# Editing a nanobody against peptidylprolyl isomerase

Target, peptidylprolyl isomerase from Protostomia: MGVEVETICAGDGSTFPKTGQTVSVHYTGTLTNGTKFDSSRDRGKPFKFRIGKGEVIKGWDVGVAQMSVGQRAKLTCSPDFAYGSRGHPGVIPPNATLIFDVELLGLE

Starting nanobody, numbered sequentially along the chain: QVQLVESGGGLVQAGGSLRLSCAASGFISDDDIMGWYRQAPGKEREFVAAIIVGSGRTYYADSVKGRFTISRDNAKNTVYLQMNSLKPEDTAVYYCAVRRSLLGWPREEYRYWGQGTQVTVSS

All structures and binding effects here are computed predictions, not laboratory measurements.

## Mutant 1

What does Y59->F/P106->N do to the starting binder?

Result: The predicted effect is neutral, so the start remains the parent sequence, the best design so far. In CDR2, phenylalanine gives up tyrosine's hydrogen bond to the target's F37 backbone but rests against target F37 and V91, suggesting that the ring matters more than the hydroxyl. In CDR3, P106 only grazes the target, and N106 makes no lasting contact.

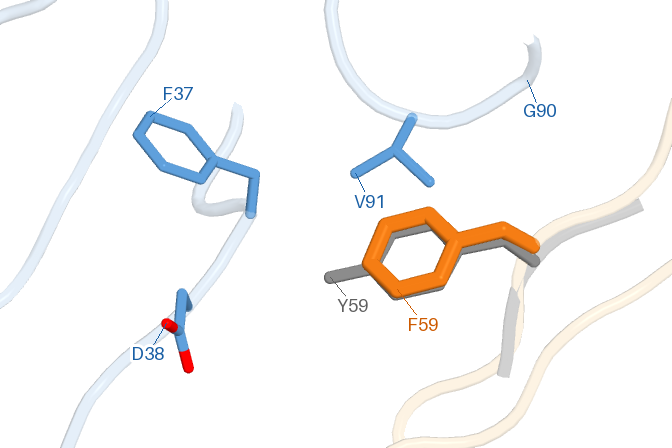
Y59->F beside target F37 and V91, with the old side chain gray, the new one orange and target residues blue. Here and below, any dashes link polar atoms that lie close in one sampled model; the text goes by what most predictions agree on, which may be fewer bonds.

## Mutant 2

How does L102->R in CDR3 fare?

Result: The predicted effect is strongly negative. Leucine nestles among target F37, D38, H88 and V91, while its backbone hydrogen-bonds to target Y83. The mutant cannot be placed reliably and is dropped. A long, charged side chain probably suits this largely nonpolar site poorly, despite the nearby aspartate.

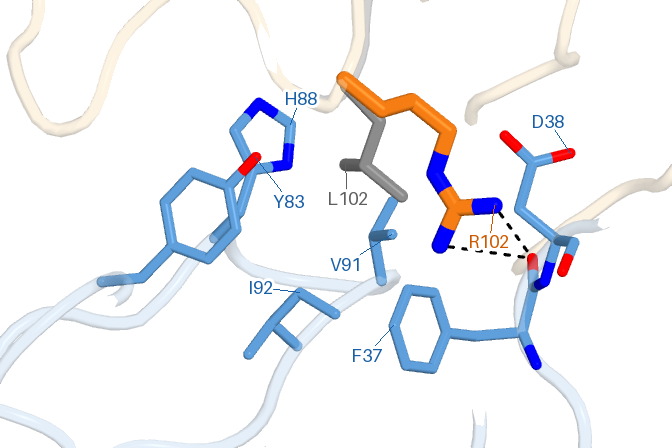
L102->R among target F37, D38, Y83, H88 and V91.

## Mutant 3

What if two CDR3 arginines turn aromatic, as in R107->F/R111->Y?

Result: The pair has a positive predicted effect and enters the parent sequence. Position 107 trades a hydrogen bond to the target's G54 backbone for packing against target Y83, R86 and H88. Position 111, previously without stable contact, now brushes H88. Binder R99, L103 and W105 also gain packing. Broader surface contact may explain the gain, but neither edit is tested alone.

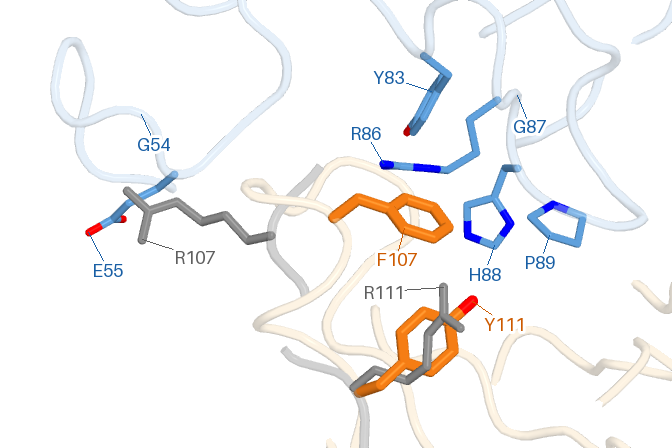
R107->F/R111->Y near target G54, Y83, R86 and H88.

## Mutant 4

What comes of adding a methyl group in CDR2 with S55->T?

Result: A large negative effect is predicted, and serine stays. It lies against target D42, whereas the threonine mutant has no dependable binding geometry. Branching may crowd this spot or strain the loop.

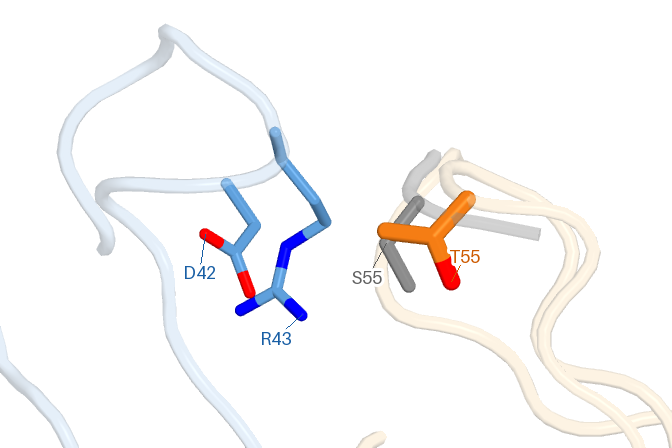
S55->T beside target D42 and R43.

## Mutant 5

How does the binder respond to D31->E/Y59->R?

Result: The predicted effect is sharply negative, so neither edit is kept. In the parent sequence, CDR1's D31 forms a salt bridge with target R43 and touches target F47, while Y59 bonds to the target's F37 backbone and covers G90 and V91. With no trustworthy model of the mutant complex, either the longer acid or the lost ring could be responsible.

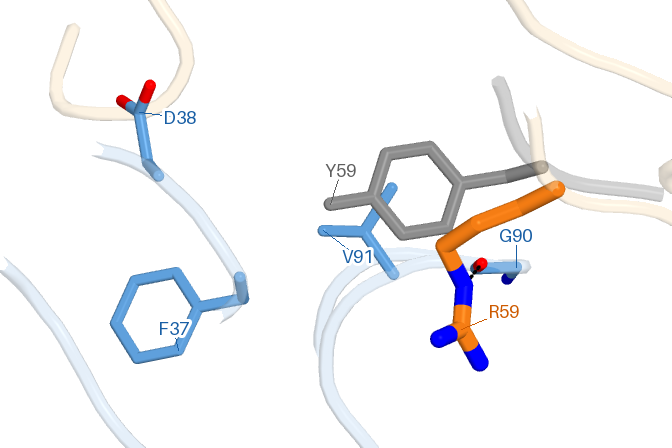
Y59->R near target F37, G90 and V91.

## Mutant 6

What does an acid in CDR2, S55->D, do?

Result: Its predicted effect is positive, and D55 joins the parent sequence. Aspartate keeps serine's contact with target D42 and adds packing and a salt bridge with target R43, which binder I52 now also touches. These gains apparently outweigh the nearby negative charges of target D38 and D42, and the loss of binder L103's packing against target I57.

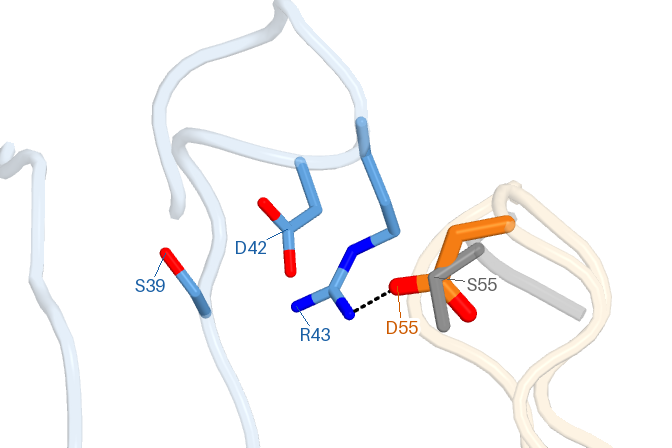
S55->D beside target S39, D42 and R43.

## Mutant 7

What happens with two alanines in CDR3, G104->A/F107->A?

Result: Together they have a positive predicted effect, and both are carried forward. Position 104 skims target E55 and V56 as before. F107, which by now leans only on target R86, gives way to an alanine with no stable contact, while binder Y111 gains a hydrogen bond to target H88. The loop may settle more favorably, though the contacts do not clearly explain the gain.

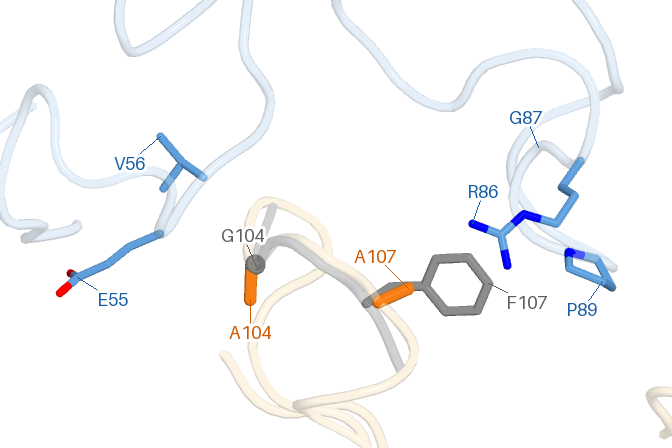
G104->A/F107->A near target E55, V56 and R86.

## Mutant 8

Does P106->H in CDR3 make a difference?

Result: The predicted effect is strongly negative, and proline is retained. P106 only brushes target G54, histidine finds no regular partner, and binder Y111 loses its bond to target H88. These small changes hardly explain so large a drop. Since asparagine is tolerated here in mutant 1, histidine's bulk may matter more than the loss of proline.

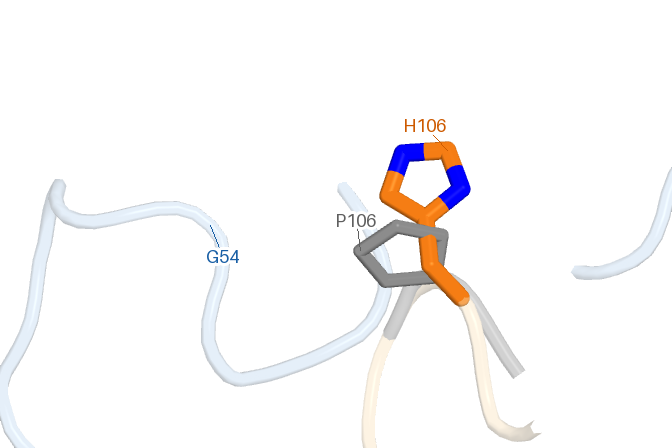
P106->H beside target G54.

## Mutant 9

What follows when Y59->N swaps a ring for a small amide?

Result: The edit is heavily negative in its predicted effect and is discarded. Tyrosine reaches the target's F37 backbone and V91, but the asparagine mutant finds no convincing placement. Given the tolerance of phenylalanine in mutant 1, the missing aromatic packing is the likely cause.

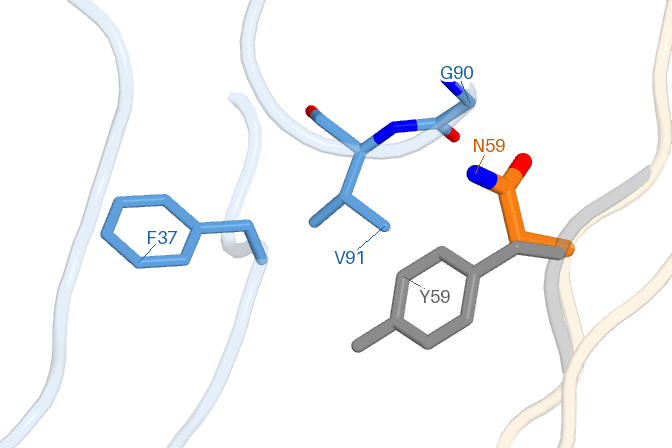
Y59->N laid onto the parent sequence's pose, near target F37, G90 and V91.

## Mutant 10

How do the CDR2 edits I52->L/Y59->F fare together?

Result: Their predicted effect is negative, leaving the parent sequence unchanged. I52 presses against target R43, whereas leucine only grazes it and target F37 and D38. F59 still meets target V91 but cannot bond to the F37 backbone, and binder R57 loses its bond to the target's K36 backbone. Mutant 1 casts suspicion on I52->L, without isolating it.

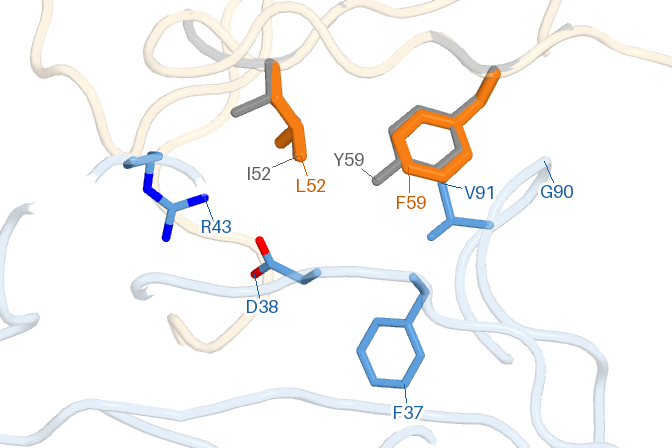
I52->L/Y59->F near target F37, R43 and V91.

## Mutant 11

What does a polar side chain in CDR3, A104->N, bring?

Result: A positive effect is predicted, making this the new parent sequence. Where alanine merely skims target E55 and V56, asparagine hydrogen-bonds to the E55 backbone, plausibly anchoring the loop. Elsewhere, binder R57 gains contact with target F37, and binder Y111 loses its bond to target H88, so that bond appears dispensable.

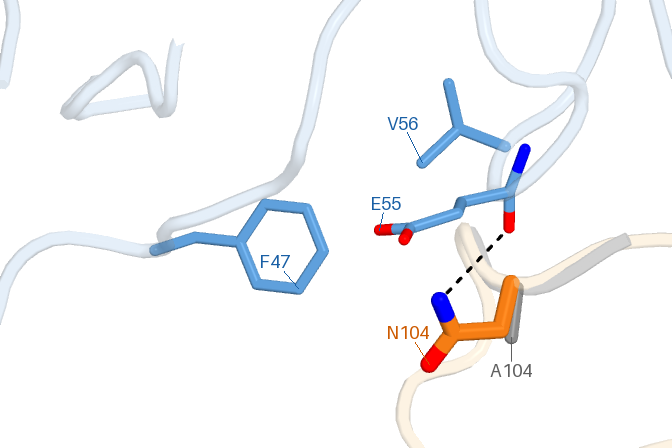
A104->N beside target F47, E55 and V56.

## Mutant 12

What is the effect of S101->L/W105->F in CDR3?

Result: It is predicted to be strongly negative, and both edits are dropped. S101 sits against target F47, while W105 spans target V56, I57 and Y83 and pairs backbone to backbone with target E55. The mutant yields no reliable complex. Crowding by leucine, reduced coverage by the smaller ring, or both could be at fault.

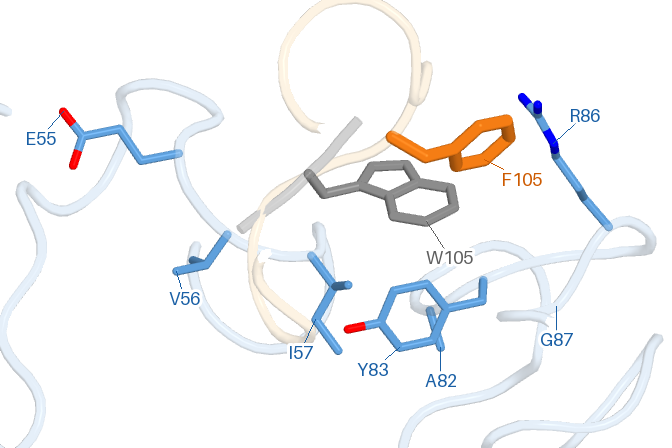
W105->F among target E55, V56, I57 and Y83.

## Mutant 13

Does moving a side-chain branch with L102->I matter?

Result: The predicted effect is about nil, so leucine stays. Isoleucine preserves the contacts with target D38, H88 and V91 and the backbone bond to target Y83, and adds packing against Y83. Binder Y111 regains its bond to H88, while binder R57 loses its bond to target K36 and its contact with target F37. The site seems to accept either aliphatic shape.

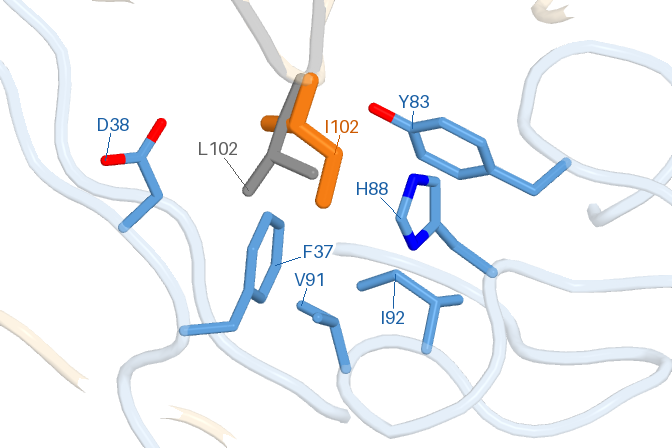
L102->I among target D38, Y83, H88 and V91.

## Mutant 14

How does the more flexible L103->M compare in CDR3?

Result: The predicted effect is neutral, and the parent sequence stands. Both side chains occupy the pocket of target Y27, F47, I57, W60 and F100, with the same main-chain hydrogen bond to I57, although binder R57 slips off target F37. Similar nonpolar bulk probably serves this aromatic pocket equally well.

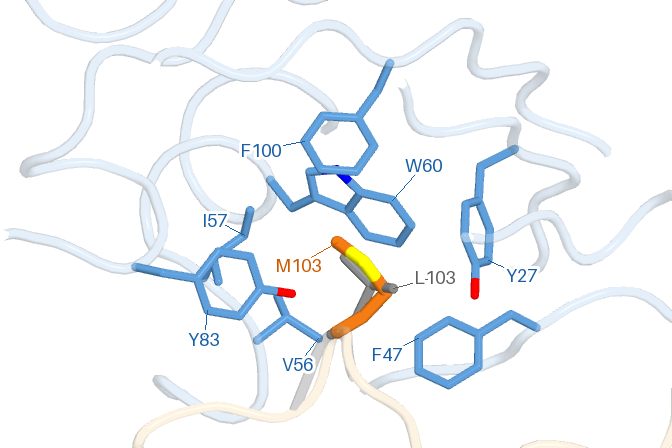
L103->M among target Y27, F47, I57, W60 and F100.

## Mutant 15

What happens when Y59->H/L102->R alters CDR2 and CDR3 at once?

Result: A large negative effect is predicted, and the pair is set aside. Y59 and L102 both contact target V91 in the parent sequence, but the mutant's position is uncertain. L102->R alone is very damaging in mutant 2, so little can be inferred about H59.

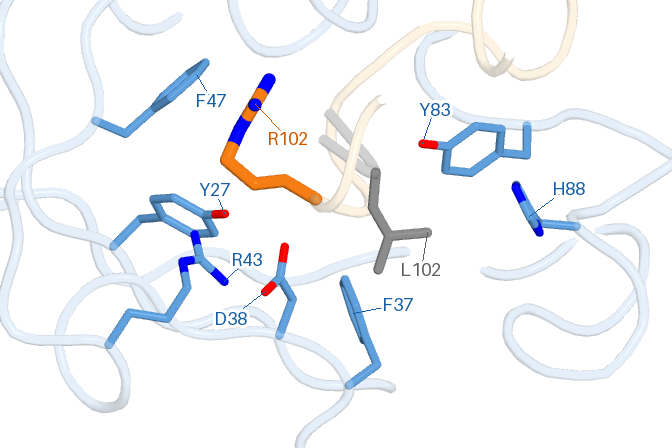
L102->R near target F37, D38, Y83 and H88.

## Mutant 16

What does removing a CDR1 charge with D31->N do?

Result: The predicted effect is negative, so aspartate remains. Its salt bridge to target R43 becomes a hydrogen bond. A new bond to the target's P46 backbone and packing of binder D30 against target K45 apparently do not make up for the lost charge pairing.

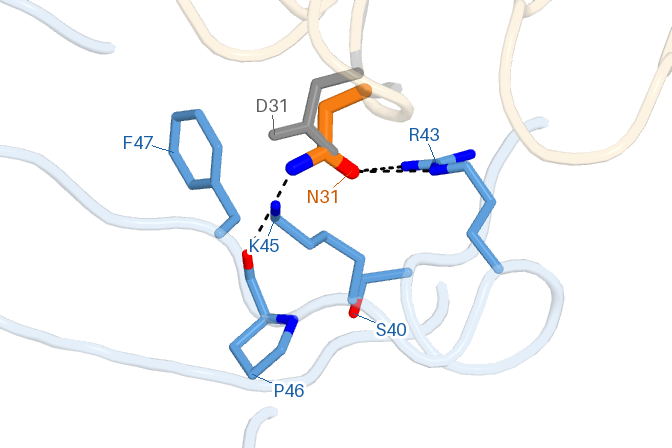
D31->N beside target R43, K45 and P46.

## Which design comes out best?

Mutant 11 does, with a strongly positive predicted effect relative to the start. It carries S55->D/G104->N/R107->A/R111->Y.

Final sequence: QVQLVESGGGLVQAGGSLRLSCAASGFISDDDIMGWYRQAPGKEREFVAAIIVGDGRTYYADSVKGRFTISRDNAKNTVYLQMNSLKPEDTAVYYCAVRRSLLNWPAEEYYYWGQGTQVTVSS

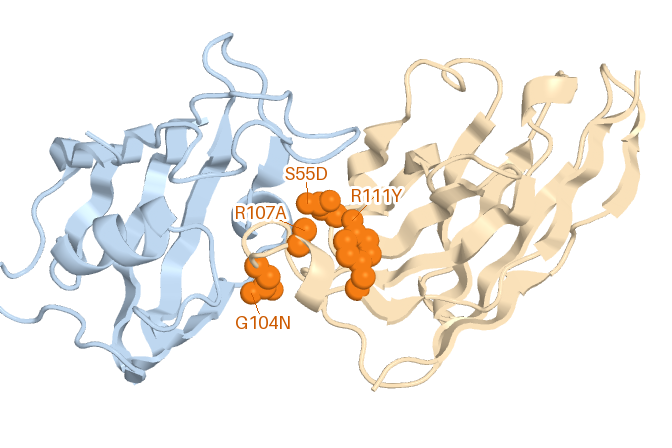
The final complex, with the target pale blue, the binder pale orange and side chains that differ from the start as orange spheres.

## What does this target want from a binder?

The predictions favor a nonpolar CDR3 core: leucine or isoleucine at 102, and leucine or methionine at 103 in the target's aromatic pocket. Beside it, they favor N104 bonding to the target's E55 backbone, and keeping the small S101 and broad W105, which are tested only together. Position 107 needs no large side chain.

Around that core, they favor aspartates at binder 31 and 55 to pair with target R43, an aromatic ring at binder 59 against target V91, and probably isoleucine at 52. The binder's unedited D30, F47 and R57 add further modelled contacts.

The predictions argue against arginine at binder 102, asparagine at 59 or 31, threonine at 55 and histidine at 106.